# Side-chain swaps in a nanobody designed against a Nocardioides FHA domain-containing protein

The target was an FHA domain-containing protein from Nocardioides.

Target sequence: MSALVVEVDGRVLRLEGKQVYRIGRAIEADVVLTAGSVSRQHAELQASDYGWVLVDNGSQFGTYVDDERVTEYPIERRVTVRCGPPAPGATLAIIPAEEYDVAAATPVAPAAPPATASSPAAPSYVV

Starting nanobody, numbered sequentially rather than by an antibody scheme: EVQLVESGGGLVQAGGSLRLSCVASGIIDDDDLNAWYRQPPGNERDWVATIYGGETYYADSVKGRFTVSRDNAKNTLYLQMNSLEPEDTATYYCWDFARDIWGQGTLVTVSS

All structures were computed, and every statement about binding is a prediction from scoring a modelled interface, not a measurement.

## 1. D31S, Y52W, Y57D and F97Y

The first design combined D31S in CDR1, Y52W and Y57D in CDR2, and F97Y in CDR3, and was predicted to bind worse than the start. Originally, binder Y52 hydrogen-bonded to target Q60 and lay against F61, binder Y57 rested on target P88, and binder F97 met target F61, Y64 and P85. Binder D31 only grazed target Q60. The variant could not be placed reliably, and no single swap could be blamed. The starting nanobody remained the working design.

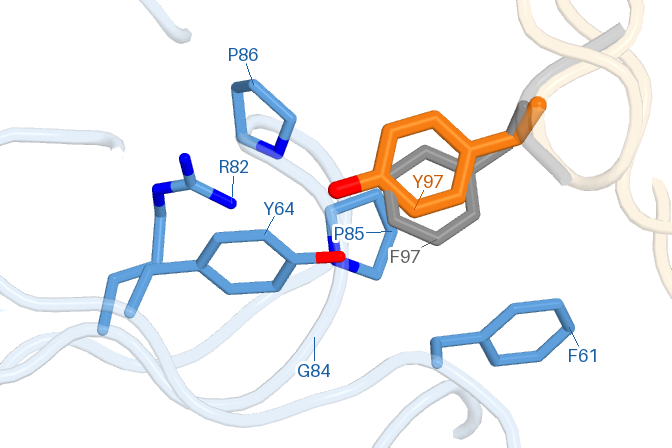
F97Y overlaid on the earlier pose, with the old side chain gray, the new one orange, and target residues including F61, Y64 and P85 blue. Each close-up shows one of several predicted models, with close polar atoms joined by dashes; the text counts only contacts that most of the models share.

## 2. A98S

The CDR3 swap A98S left predicted affinity about the same. Alanine had made no stable contact with the target, and the slightly larger, polar serine merely brushed target F61. The swap was not kept.

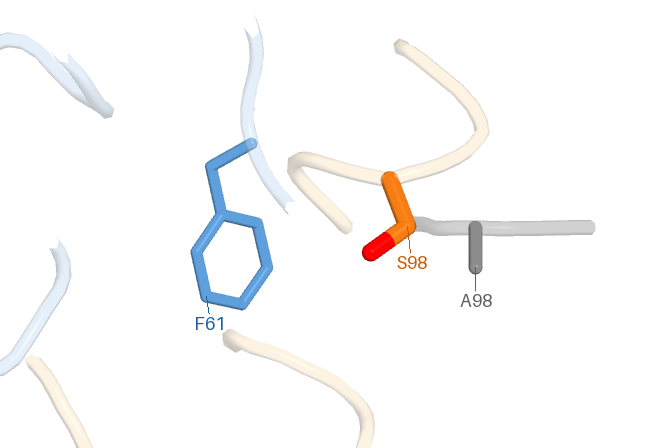
A98S beside target F61.

## 3. N34L

With N34L in CDR1, predicted affinity increased. Neither asparagine nor leucine touched the target consistently, so direct contacts did not explain the gain. The nanobody's pose shifted, suggesting that the hydrophobic residue acted indirectly, perhaps by changing how its neighbours sat. N34L entered the working design.

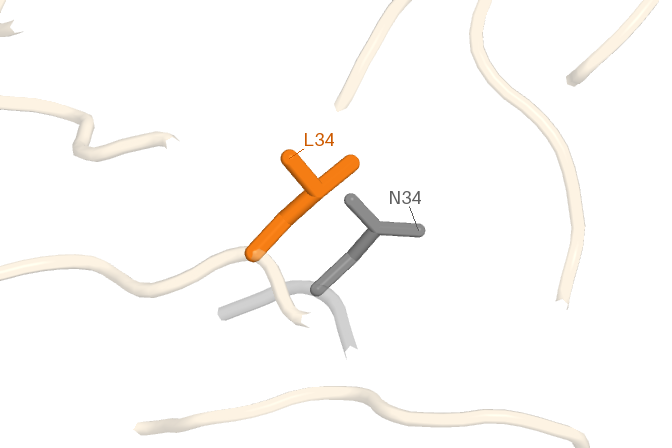
N34L, with no target residue near enough to be drawn.

## 4. A98S with L34 present

Repeated on the new working design, A98S was expected to make little difference. The pose moved, but serine again added only a glancing contact with target F61 where alanine had held none steadily. Alanine stayed.

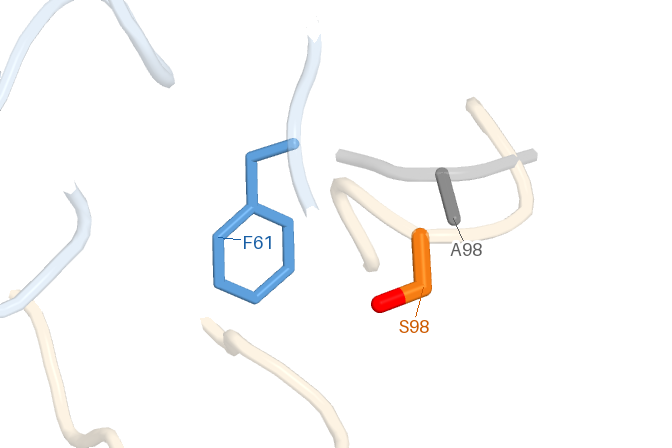
A98S and the nearby target residue F61.

## 5. L33M

The CDR1 swap L33M was predicted to diminish binding. Binder L33 had nestled against target F61 and P85, whose rings offer a nonpolar surface, and the methionine variant yielded no dependable pose. Since methionine is also hydrophobic, but longer and more flexible, leucine's shape probably mattered as well as its chemistry. Leucine was retained.

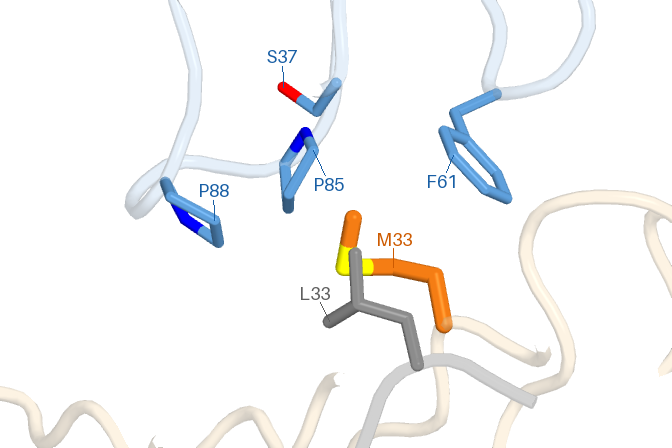
L33M among target S37, F61, P85 and P88.

## 6. L33S

At the same position, L33S was predicted to bind far worse than the working design. Serine is small and polar, and presumably could not cover target F61 and P85 as leucine had, although the modelled complex was too uncertain to show this. The swap was discarded.

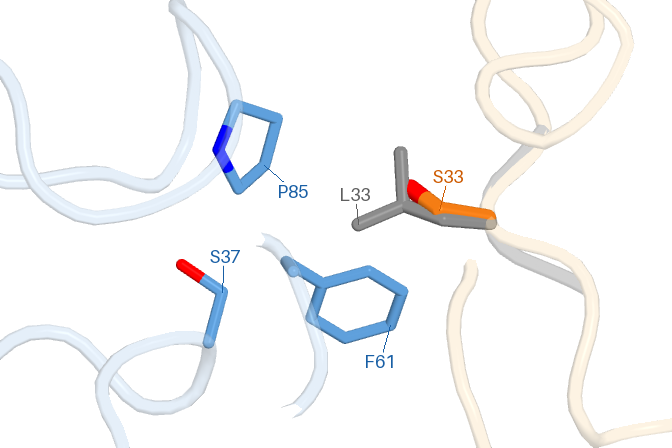
L33S superimposed on the earlier pose, near target S37, F61 and P85.

## 7. L33I, Y52N, Y57F and F97L

A design spanning all three CDRs, with L33I, Y52N, Y57F and F97L, was far inferior by the score. The replaced residues had together covered target Q60, F61, Y64, P85, P86 and P88. Removing the aromatic rings at binder positions 52 and 97 while reshaping position 33 may have disrupted the packing around target F61, but no credible pose emerged and the effects could not be separated. None of the swaps was kept.

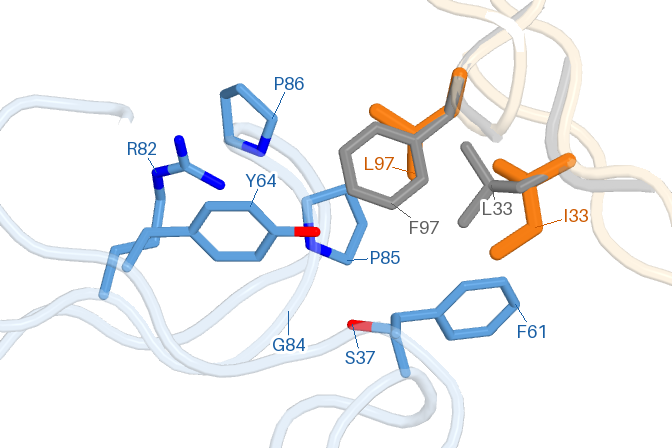
F97L and L33I laid onto the earlier pose, with target residues including F61, Y64, P85 and P86.

## 8. F97G

In CDR3, F97G was predicted to boost binding. Phenylalanine had contacted target F61, Y64, P85 and P86, whereas glycine, with no side chain, formed a backbone hydrogen bond to target R69 in a shifted pose.

The change spread across the interface. Binder W95 moved from target P86 to Y64, framework residue W47 picked up target P86, and binder Y57 gained target A87. Meanwhile, binder T50 lost its contact with target P88, and binder Y52 its hydrogen bond to target Q60. The benefit plausibly came from this resettling of the whole nanobody, with W95 taking over part of the surface that phenylalanine had vacated. F97G was carried forward.

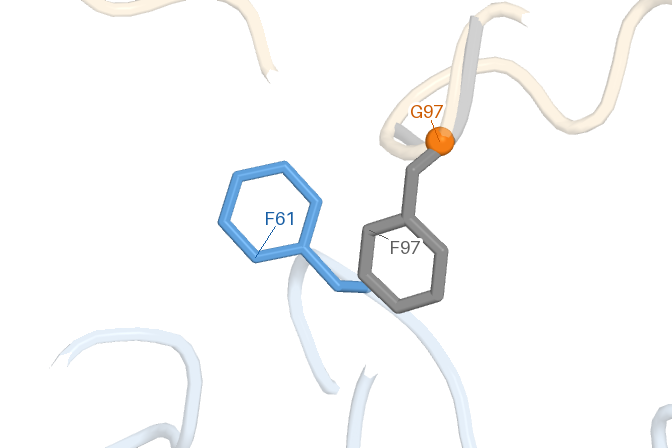
F97G near target F61, with the old binder laid onto the new pose.

## 9. D31S, L33I, E55R and G97Y

Together, D31S and L33I in CDR1, E55R in CDR2 and G97Y in CDR3 were expected to hurt greatly. Binder D31 had only skimmed target F61, and binder E55 had no regular partner. Likelier causes were the altered branching at position 33, beside target F61 and P85, or the tyrosine where glycine had bonded to target R69. Without a trustworthy pose, neither could be confirmed. The working design stood.

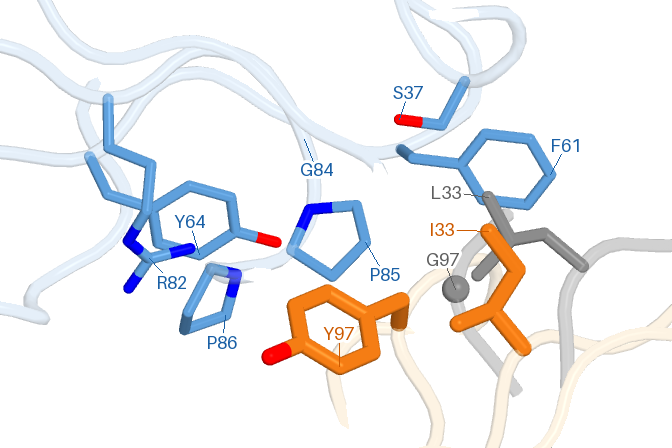
G97Y and L33I with target residues including S37, F61, Y64 and P85.

## 10. Y52W

On its own, the CDR2 swap Y52W gave a design predicted to bind better. Tyrosine had lain against target S37 and F61, and tryptophan kept both while reaching target G36 and P88. Its broader ring system seems to have suited a spot where several target loops meet. The tyrosine's hydrogen bond to target Q60 had already gone, so the swap did not sacrifice it. Y52W, earlier rejected as part of design 1, joined the working design.

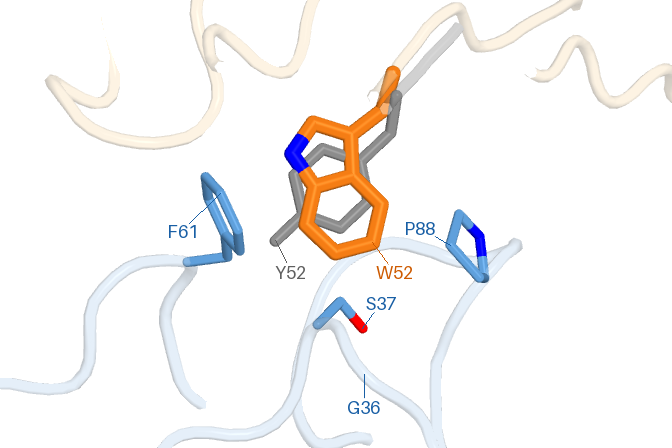
Y52W with target G36, S37, F61 and P88.

## 11. G53E, W95L, G97F and A98S

Combining G53E in CDR2 with W95L, G97F and A98S in CDR3 produced a design superior by the score. The restored F97 lay against target F61, Y64 and P85 while keeping the backbone hydrogen bond to target R69. Binder L95 gave up tryptophan's contact with target Y64, and binder S98 only grazed target Q60 and F61, where alanine had by now been resting on F61. Position 53 had no stable target contact before or after.

One reading is that the smaller residue at 95 let phenylalanine reclaim target Y64 without undoing the backbone bond, but no variant isolated that effect. All four swaps were adopted.

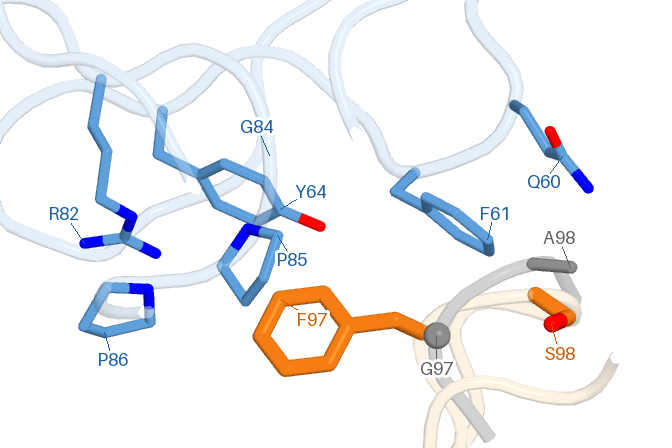
G97F and A98S with target residues including Q60, F61, Y64 and P85.

## 12. D31V, Y57S, F97L and S98T

With D31V in CDR1, Y57S in CDR2, and F97L and S98T in CDR3, predicted affinity decreased sharply. Binder S57 still met target A87 but no longer reached P88. Binder L97 kept target P85 and the backbone bond to R69, yet lost target F61 and Y64. Positions 31 and 98 remained marginal. The loss of two aromatic rings was the likeliest cause, though their shares were unknown, and the design was set aside.

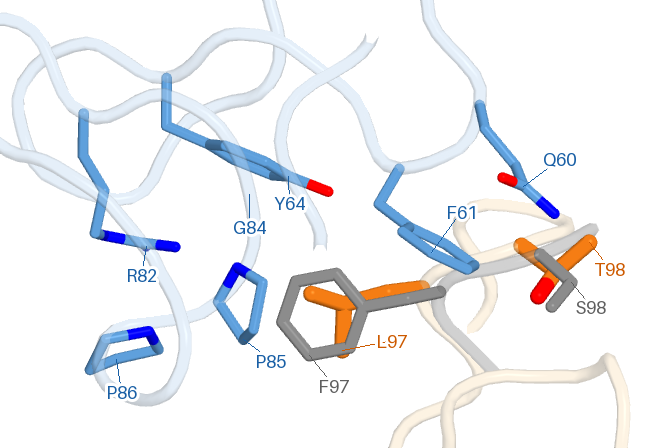
F97L and S98T with target residues including Q60, F61, Y64 and P85.

## 13. S98R

The CDR3 swap S98R was neither better nor worse by any clear margin in the score. Arginine leaned on target F61, where serine had only brushed target Q60 and F61. The closer contact brought no evident benefit, consistent with a tolerant position at the rim of the interface. Serine remained.

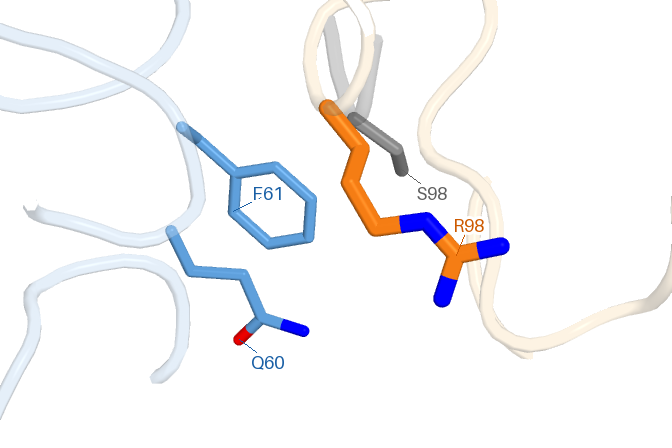
S98R beside target Q60 and F61.

## 14. T50L

In CDR2, T50L was predicted to diminish binding severely. Threonine had hydrogen-bonded to the backbone of target A87, which leucine's side chain cannot do. Leucine instead pressed against target P85 and P88, and binder F97 gained target P86. The added nonpolar contact apparently could not repay the lost bond, and the extra bulk may also have fitted poorly. Threonine was kept.

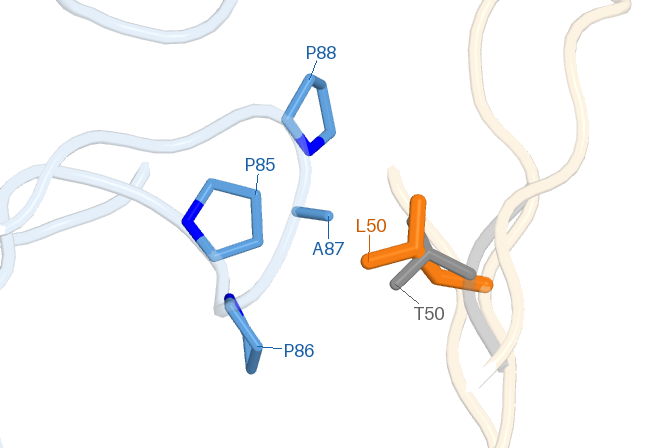
T50L with target P85, P86, A87 and P88, the old binder overlaid on the new pose.

## 15. F97L

Made alone, the CDR3 swap F97L was expected to hurt. Leucine preserved the contacts with target F61 and P85 and the backbone bond to target R69, but fell short of target Y64. With W95 no longer there to cover that tyrosine, as it had in the glycine design, the binder probably depended on the reach of phenylalanine's ring. F97 stayed in place.

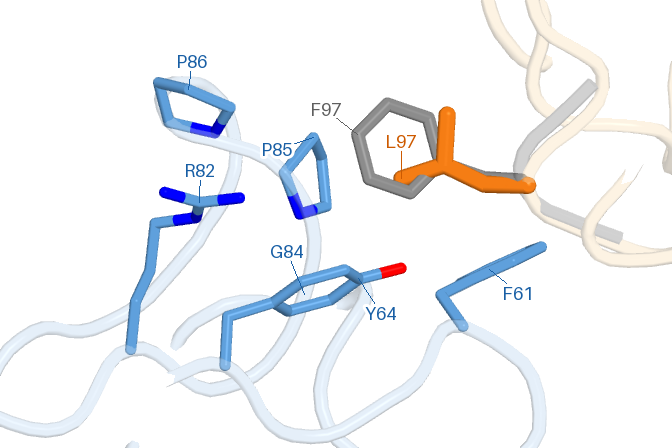
F97L with target residues including F61, Y64 and P85.

## 16. L33F, Y57F, F97Y and D100S

The design carrying L33F in CDR1, Y57F in CDR2, and F97Y and D100S in CDR3 was predicted to bind much worse. Binder D100 had lain against target R69 and formed a salt bridge with it, which neutral serine cannot supply. The larger residues at 33 and 97 may also have crowded target F61 and P85, while position 57, over target A87 and P88, lost only a hydroxyl. The pose was too uncertain to distinguish these possibilities, and all four swaps were dropped.

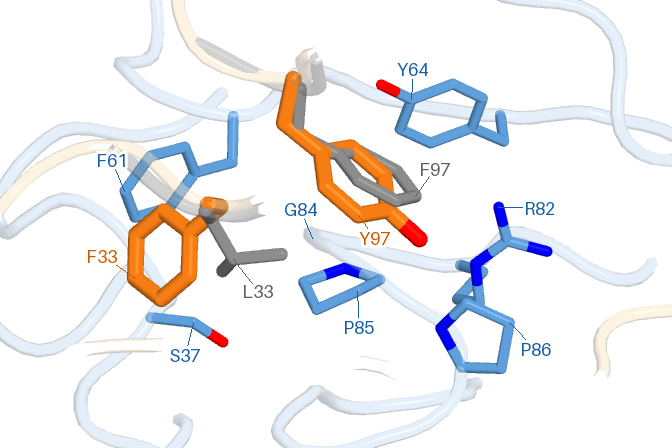
F97Y and L33F superimposed on the earlier pose, with target residues including F61, Y64 and P85.

## 17. L33K

The CDR1 swap L33K caused a large decrease in predicted affinity. No reliable complex was obtained, but lysine in leucine's place would bring a charge against the nonpolar rings of target F61 and P85. As with methionine and serine, the result suggested a need for a compact hydrophobic side chain. The working design was unchanged.

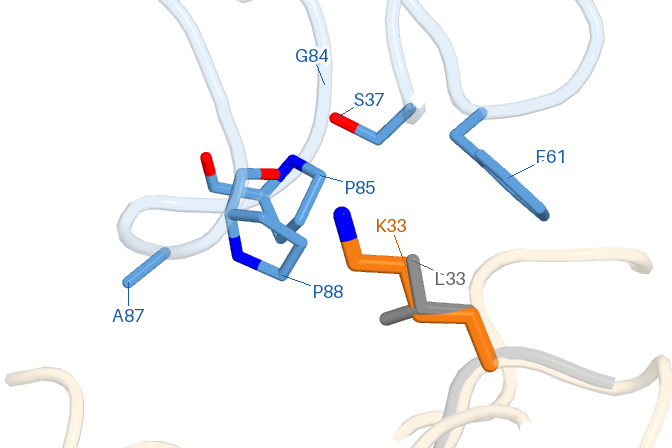
L33K laid onto the earlier pose, with target residues including S37, F61, P85 and P88.

## 18. D31P, L33I, F97I and S98E

Swapping in D31P and L33I in CDR1 with F97I and S98E in CDR3 gave a design greatly inferior by the score. Binder L33 and F97 had shared target F61 and P85, and isoleucine, branched close to the backbone, may have fitted neither site. Positions 31 and 98 had made only faint contacts, though proline could have distorted CDR1. The variant's placement was unresolved, leaving the cause open, and it was not adopted.

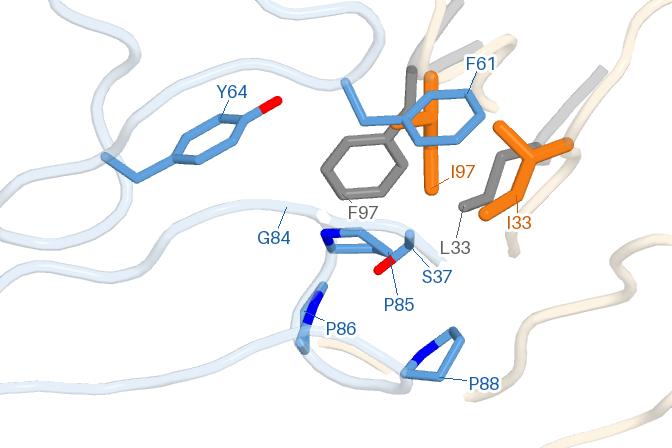
F97I and L33I with target residues including F61, Y64, P85 and P88.

## The final design and what the target favors

Design 11 was the best overall, with a confidently modelled interface and far better predicted binding than the start. It carried N34L, Y52W, G53E, W95L and A98S, position 97 having returned to phenylalanine.

Final sequence: EVQLVESGGGLVQAGGSLRLSCVASGIIDDDDLLAWYRQPPGNERDWVATIWEGETYYADSVKGRFTVSRDNAKNTLYLQMNSLEPEDTATYYCLDFSRDIWGQGTLVTVSS

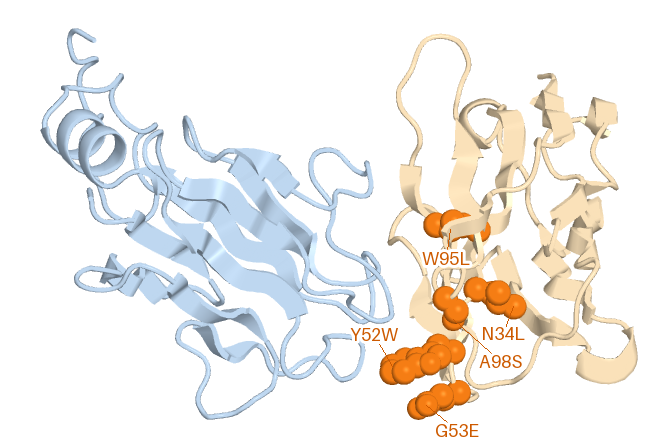
The whole final complex, with the target pale blue, the binder pale orange, and side chains that differ from the start as orange spheres.

The predictions favored a binder that covered target F61, Y64 and the proline-rich loop from P85 to P88 with well-fitted nonpolar side chains. On the binder, this meant leucine at 33 against target F61 and P85, tryptophan at 52 spanning target G36, S37, F61 and P88, and phenylalanine at 97 reaching target Y64, at least once position 95 was leucine. Binder W47 and Y57 completed the aromatic cover over target P86, A87 and P88, although neither was varied alone.

The favored polar contacts were a hydrogen bond from binder T50 to the backbone of target A87, and links to target R69 from the backbone of binder residue 97 and the acidic side chain of binder D100. The value of that salt bridge was not isolated. Away from direct contact, leucine was preferred to asparagine at binder position 34, while position 98 tolerated alanine, serine or arginine.

The predictions argued against a polar, charged or longer flexible residue at binder position 33, against trading the hydrogen bond of T50 for hydrophobic bulk, and against leaving target Y64 without an aromatic partner.